The target was a cupin type-2 domain-containing protein from Thermotogota.

Target sequence, possibly one domain of the protein: MKKVNMKELPVIFQKEGIKAKRIYDREAAQANIITIEPGYTLPLHTVPVDIFMFVLEGKGRFTIGDECFELTKHELIEGPKDVPHGIENTGNDPLKVLVVKTPRG

Starting nanobody binder, numbered sequentially along its chain: QVQLQESGGGLVQAGDSLRLSCTTSGSISRYSGIGWFRQAPGEEREFGASITNTGIIIYADSVKGRFTISRDNAKNTVYLQMNSLKAEDTAVYYCAALRDLLSVLSSDIDYWGQGTQVTVSS

The predicted pose of the binder on its target:
Amino acid sequence: MKKVNMKELPVIFQKEGIKAKRIYDREAAQANIITIEPGYTLPLHTVPVDIFMFVLEGKGRFTIGDECFELTKHELIEGPKDVPHGIENTGNDPLKVLVVKTPRG
Amino acid sequence: QVQLQESGGGLVQAGDSLRLSCTTSGSISRYSGIGWFRQAPGEEREFGASITNTGIIIYADSVKGRFTISRDNAKNTVYLQMNSLKAEDTAVYYCAALRDLLSVLSSDIDYWGQGTQVTVSS
Repeated sequence: MKKVNMKELPVIFQKEGIKAKRIYDREAAQANIITIEPGYTLPLHTVPVDIFMFVLEGKGRFTIGDECFELTKHELIEGPKDVPHGIENTGNDPLKVLVVKTPRG
Repeated sequence: QVQLQESGGGLVQAGDSLRLSCTTSGSISRYSGIGWFRQAPGEEREFGASITNTGIIIYADSVKGRFTISRDNAKNTVYLQMNSLKAEDTAVYYCAALRDLLSVLSSDIDYWGQGTQVTVSS
């Protein structure tokens, strides 16, 4: 059993204003913190399991299939399995989103 | 199940180009794309490049600007065009089925090809 501080974890993914840190990785669930700088978009992509996304900081436009939703701090949205989703930072500060896959896949 | 077959490896000189191919078969509906990883002698497999089913392309910093990934859906094939090759690019190159956009660690991969050797002489 060990405590994890995300500040001490490595960035595992980085592309043009988008970073990810993996904070939990077990068969039952995988959790990543995605940081998106102002004006950048995590483009539409699919995941083969259901996910949920929870805004930790900032605000953004979340696209799920053909629908768009504006979310800000402490709001949650689900991403159904195999439905394209994307995240645009619409604010002036970094957008931080907790993204959880259950199961890890 | 997904099956992956690499081809196009070989021995080249520094500065040369080489194109690798990854042909896929089986059900790909569970997977979000195809990636290339590479393994130098004595090292772990490291991410090189990927392309998702929706066309998102990601490169590792070590290959950005020199390598280009592309897809021909009619042939079920993903290509890795490697330009300006360096001795440090010497590795076995593996094609991999990606679970999602963030499948950038070898531990994220269930299905690998058999690998194709690329050797760059200096």

All structures and binding outcomes described here were computed rather than measured.

The first step made the edit L105V in the binder's CDR3, where Leu105 only grazed the target's Ile12 and Arg22. The variant was expected to be a much weaker binder than the starting design. It could not be placed reliably on the target, a larger effect than leucine's marginal contacts explained.

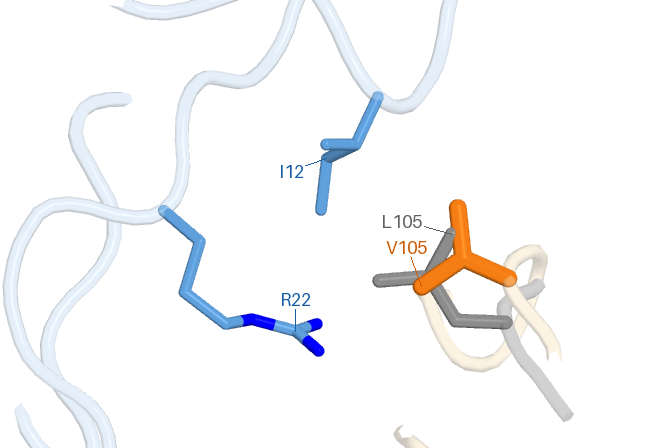
L105V beside target Ile12 and Arg22, with the old side chain gray, the new one orange and target residues blue. Here and below, any dashes link polar atoms that lie close in one sampled model; the text follows the consensus of the predictions, so the two can differ.

L105Y replaced the same lightly engaged leucine with an aromatic residue. This too was expected to bind far more weakly, and its binding mode was uncertain. Since both a shorter and a bulkier side chain fared badly, leucine's particular shape may have mattered.

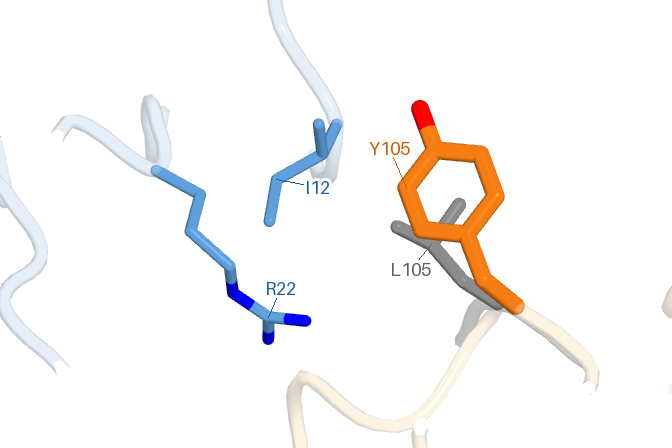
L105Y with target Ile12 and Arg22.

In CDR1, S29F changed a serine that made no persistent contact with the target. A much weaker binder was predicted, with no dependable placement. No lost contact accounted for this, although a large ring might have disturbed the loop's conformation.

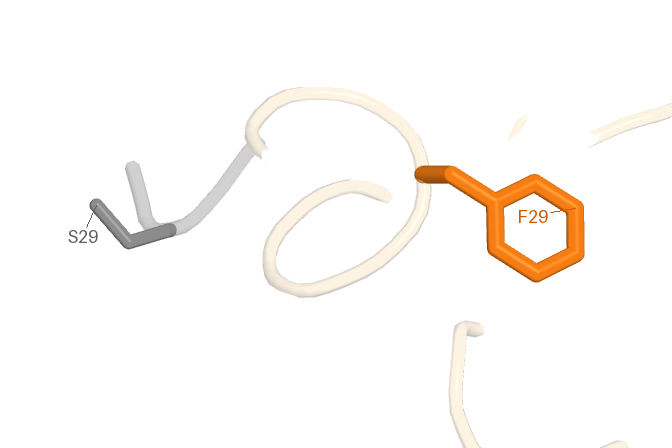
S29F overlaid on the earlier design's pose, with no target residue close enough to draw.

L101V shortened a CDR3 leucine that lay against the target's Leu42 and His45. Expected binding fell sharply, and the complex became uncertain. Valine is also hydrophobic, but it branches closer to the backbone and probably could not reach as far into this patch.

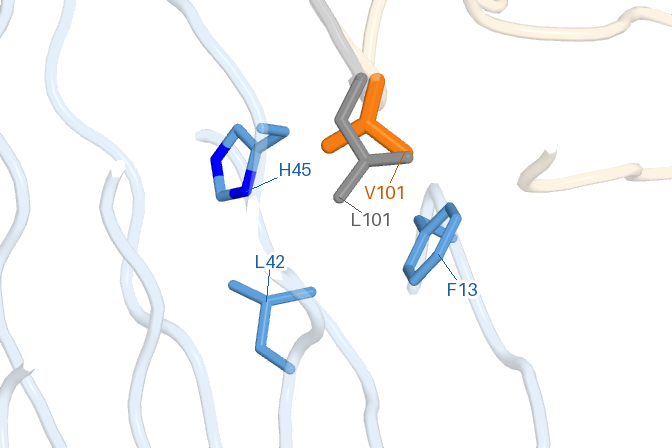
L101V with target Phe13, Leu42 and His45.

The next step, V104F, enlarged a CDR3 valine that brushed the target's Ile12 and Phe13. The result was expected to be a far weaker binder. No reliable arrangement emerged, suggesting that these hydrophobic neighbors left too little room for a ring.

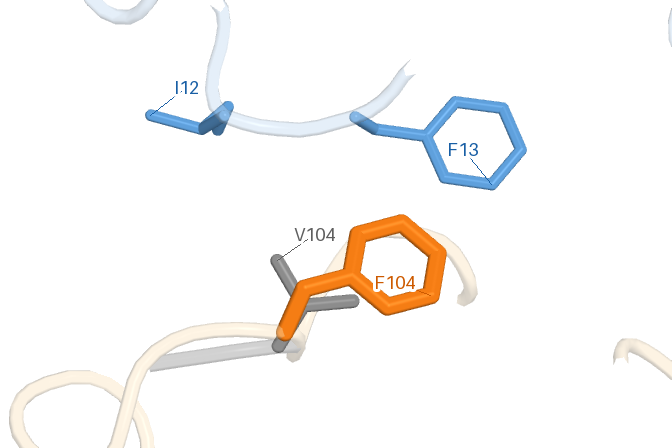
V104F with target Ile12 and Phe13.

I58V removed one methyl group from a CDR2 isoleucine resting on the target's Phe13. This variant was expected to be a stronger binder and became the best design so far. Val58 kept the contact with Phe13, while the binder's Val104 and Leu105 both settled against target Ile12. The smaller side chain may have let CDR3 sit closer.

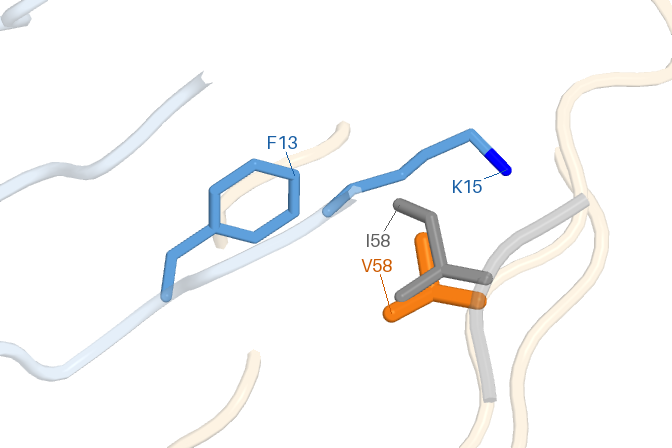
I58V with target Phe13 and Lys15.

With Val58 carried forward, R99L replaced a CDR3 arginine that lay against the target's Gly105. Predicted binding was much weaker than for the best design so far, and the nanobody's position was unresolved. Leucine may have lacked the reach or polarity needed beside this target loop.

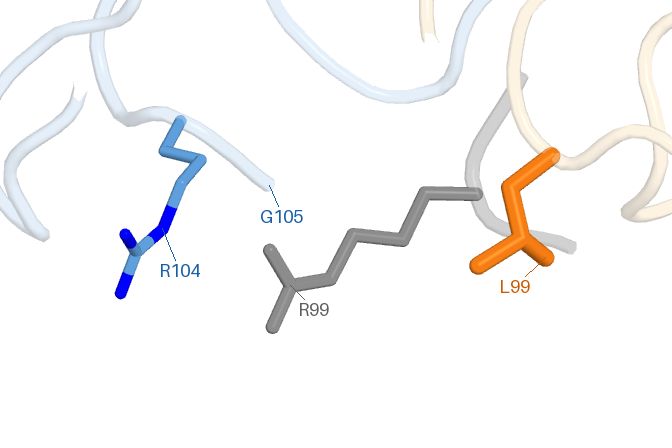
R99L with target Arg104 and Gly105.

D100S altered the neighboring CDR3 aspartate, which formed a salt bridge with the target's Lys101. The edit was expected to give a much weaker binder, and no trustworthy complex was obtained. Serine can form hydrogen bonds but carries no charge, so loss of the ion pair was the likely cause.

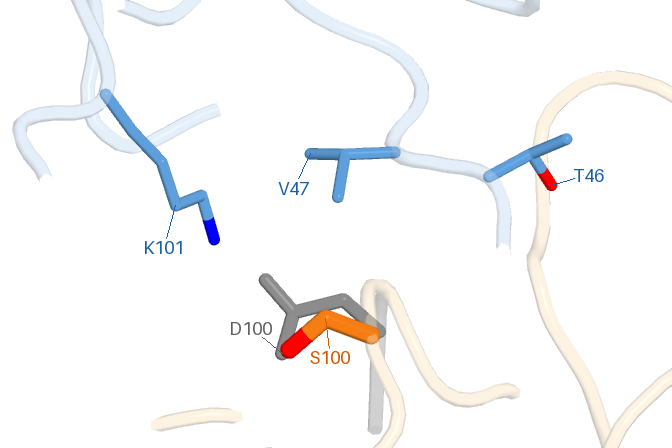
D100S with target Thr46, Val47 and Lys101.

D100F put a large hydrophobic ring in place of the same salt-bridging aspartate. Again a far weaker binder was expected, with its placement in doubt. Neither a small polar residue nor a large nonpolar one had compensated, which pointed to a need for negative charge opposite target Lys101.

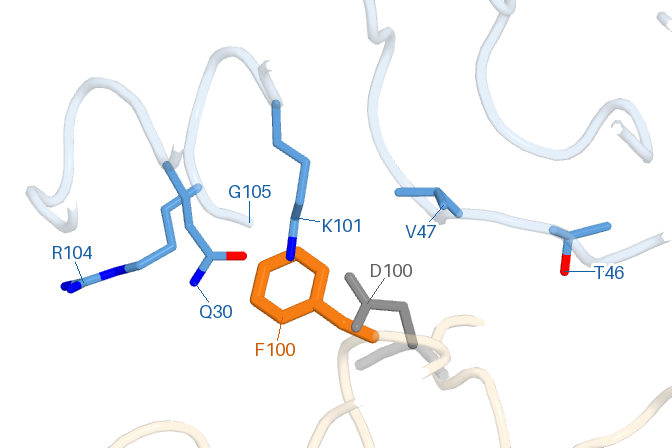
D100F overlaid on the earlier design's pose, with target Gln30, Thr46, Val47, Lys101, Arg104 and Gly105.

V104I added a methyl group to the CDR3 valine that now rested on the target's Ile12. The variant was expected to be a weaker binder than the best design so far. Ile104 reached both Ile12 and Phe13 of the target, so an extra contact did not ensure a better fit. Together with V104F, this suggested a tight space that penalized added bulk.

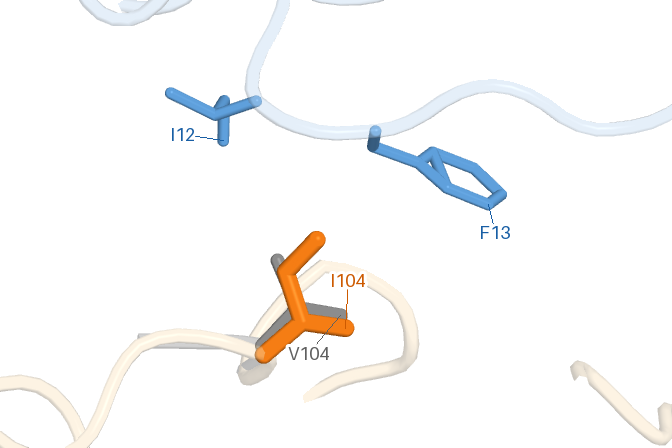
V104I with target Ile12 and Phe13.

L105F exchanged the binder's Leu105, by now also seated against target Ile12, for phenylalanine. Expected binding dropped steeply, and the binding mode could not be established. As phenylalanine lacks tyrosine's hydroxyl, that group alone was unlikely to explain the earlier result. Leucine's size and branching seemed to suit the site better than any replacement tried.

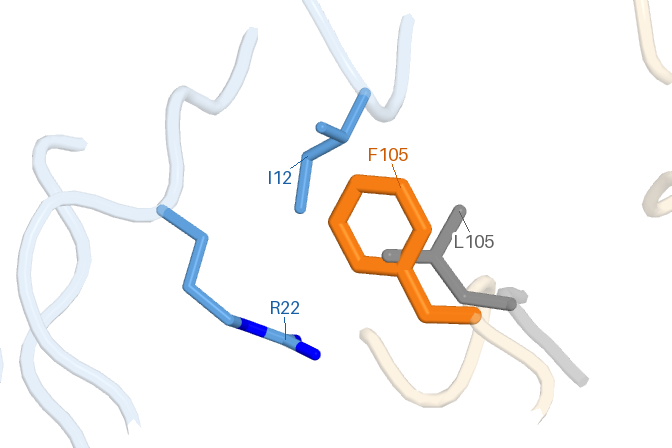
L105F with target Ile12 and Arg22.

Back in CDR1, R30S replaced an arginine that only skimmed the target's Pro48. The variant was expected to bind about as well as the best design so far and was not kept. Ser30 retained the faint contact, while the binder's Leu105 lost its close fit against target Ile12. The arginine's length and charge apparently contributed little.

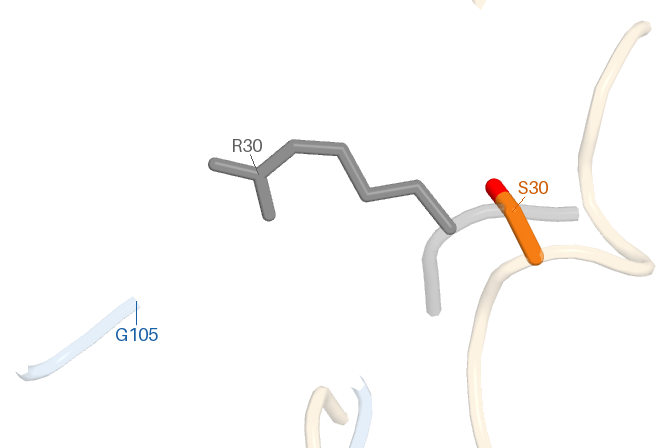
R30S with target Gly105.

S32A removed the hydroxyl from a CDR1 serine that, in the best design so far, lightly touched the target's Thr46 and Pro48. Predicted binding was essentially unchanged, and serine was retained. Ala32 still grazed Thr46, and the hydroxyl seemed to matter little in this design.

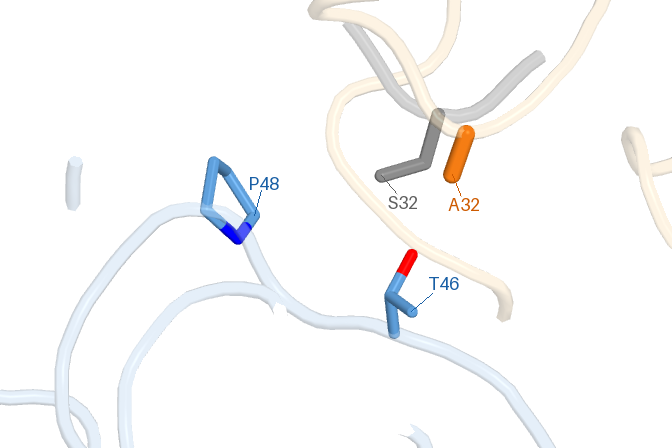
S32A with target Thr46 and Pro48.

D108E lengthened a CDR3 aspartate that formed a salt bridge with the target's Arg22 and lay near the like charge of target Asp25. A much weaker binder was expected, and the predicted complex was unreliable. Because the charge was conserved, geometry was the probable cause: an extra methylene could have moved the carboxylate away from Arg22 or toward Asp25.

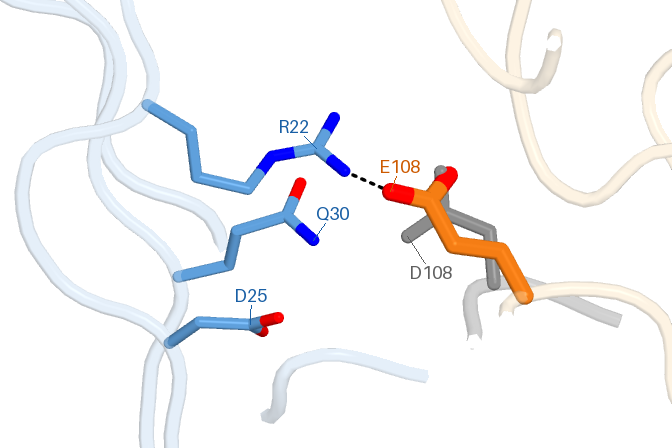
D108E with target Arg22, Asp25 and Gln30.

R99Y substituted tyrosine for the CDR3 arginine lying against target Gly105. This variant was expected to be a far weaker binder and took up no well-defined position. Tyrosine offered length and a polar tip, so arginine's flexibility or charge may have been what both it and leucine lacked.

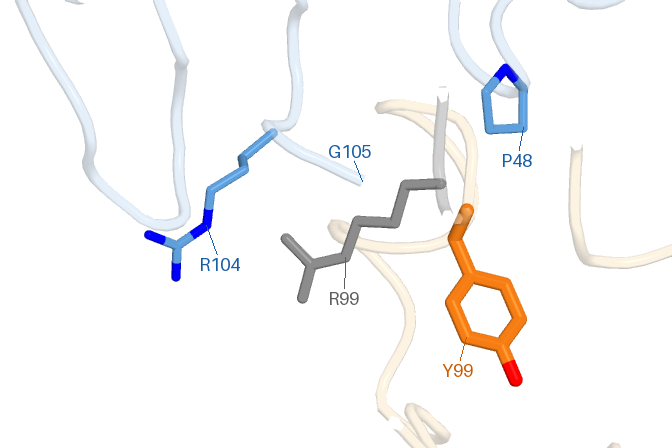
R99Y overlaid on the earlier design's pose, with target Pro48, Arg104 and Gly105.

In CDR2, I56Y enlarged an isoleucine that contacted the target's Lys15 and Pro43. The expectation was a weaker binder than the best design so far. Tyr56 lay against target Phe13 and Lys15 but no longer against Pro43, suggesting that the ring was too large for the spot isoleucine had occupied.

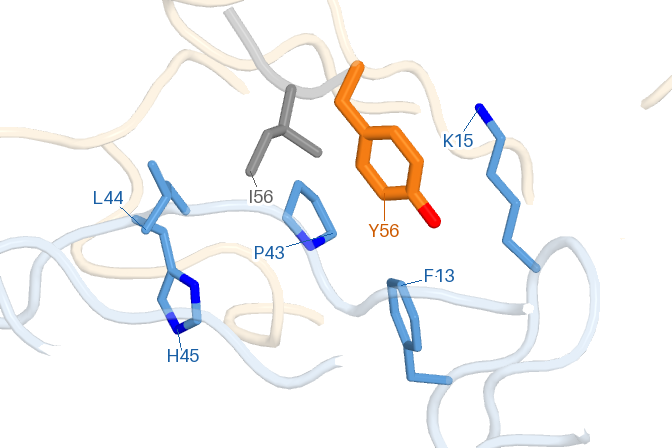
I56Y with target Phe13, Lys15, Pro43, Leu44 and His45.

R30G removed the side chain of the CDR1 arginine at the edge of target Pro48. This edit was expected to yield a stronger binder, and it joined I58V in the best design so far. Gly30 still made only glancing contact with Pro48, so the contacts did not explain the gain. Serine had also removed the charge without benefit, which left glycine's backbone freedom as a plausible reason.

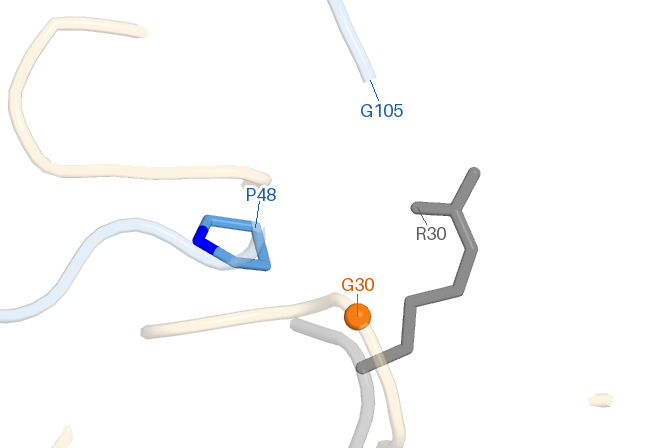
R30G with target Pro48 and Gly105.

R99L was then repeated with Gly30 in place. Here the binder's Arg99 lay against target Gly105 and close to the positive charge of target Arg104. Once more the variant was expected to be a much weaker binder, with no settled placement. Any relief from repulsion was apparently outweighed by a role of the arginine, perhaps in shaping CDR3, that its contacts did not reveal.

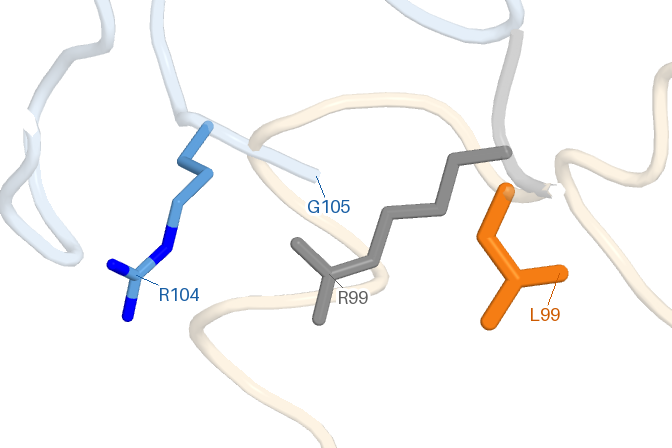
R99L overlaid on the earlier design's pose, with target Arg104 and Gly105.

I56V trimmed the CDR2 isoleucine, which at this stage contacted the target's Lys15, Pro43 and His45. The variant was expected to be a stronger binder than the best design so far, and it was kept. Val56 rested only on Pro43, while the binder's Ser32 regained a hydrogen bond to the backbone of target Thr46 that the starting design had made. Read alongside I56Y, this suggested that a compact side chain let the loops seat better.

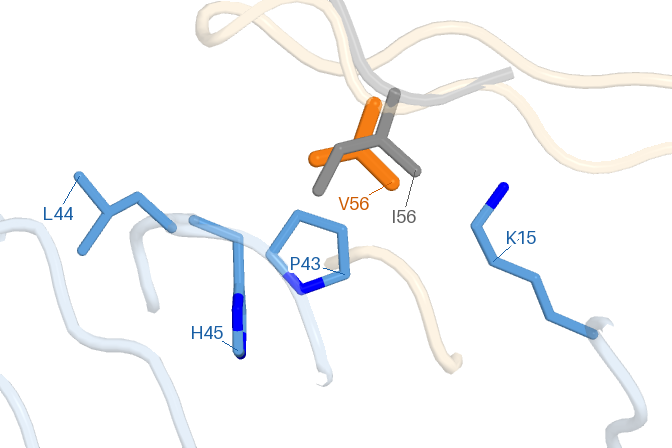
I56V with target Lys15, Pro43, Leu44 and His45.

The best design overall carried R30G, I56V and I58V. It was expected to be a much stronger binder than the starting nanobody, and its interface was predicted with confidence.

Final sequence: QVQLQESGGGLVQAGDSLRLSCTTSGSISGYSGIGWFRQAPGEEREFGASITNTGVIVYADSVKGRFTISRDNAKNTVYLQMNSLKAEDTAVYYCAALRDLLSVLSSDIDYWGQGTQVTVSS

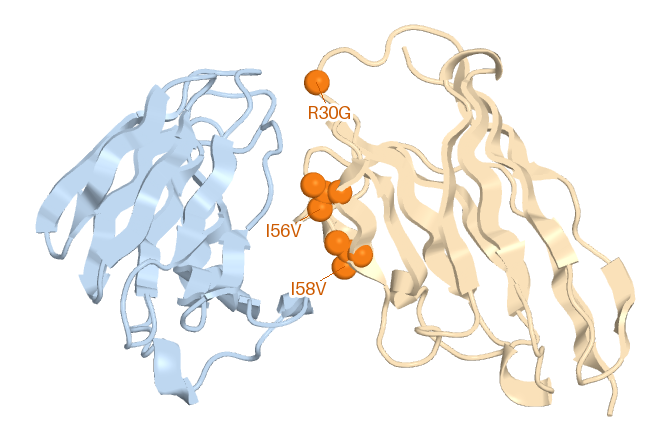
The whole final complex, with the target pale blue, the binder pale orange and side chains that differ from the start as orange spheres.

Against this target, the predictions favored closely fitted aliphatic side chains. In CDR3, Leu101 covered the target's Phe13, Leu42 and His45, while Val104 and Leu105 rested on target Ile12. In CDR2, valine was preferred at positions 56 and 58, facing target Pro43 and Phe13 respectively. Glycine was favored at position 30 of CDR1, whereas position 32 had accepted either serine or alanine.

The predictions also favored keeping the binder's Asp100 paired with target Lys101, its Asp108 with target Arg22, and its Arg99 beside target Gly105. Three further binder residues supported the modelled interface but were never edited. Thr54 hydrogen-bonded to the backbone of target Leu44, and the backbone of Ile57 to target Lys15. Leu102 lay against target Phe13 and Asn32, with its backbone bonded to target Arg22.

The predictions argued against shortening Leu101 or Leu105, enlarging Val104, neutralizing Asp100, lengthening Asp108 or replacing Arg99, and against aromatic rings at every binder position where one was tried. They favored preserving CDR3 while reducing bulk at selected positions in the other two loops.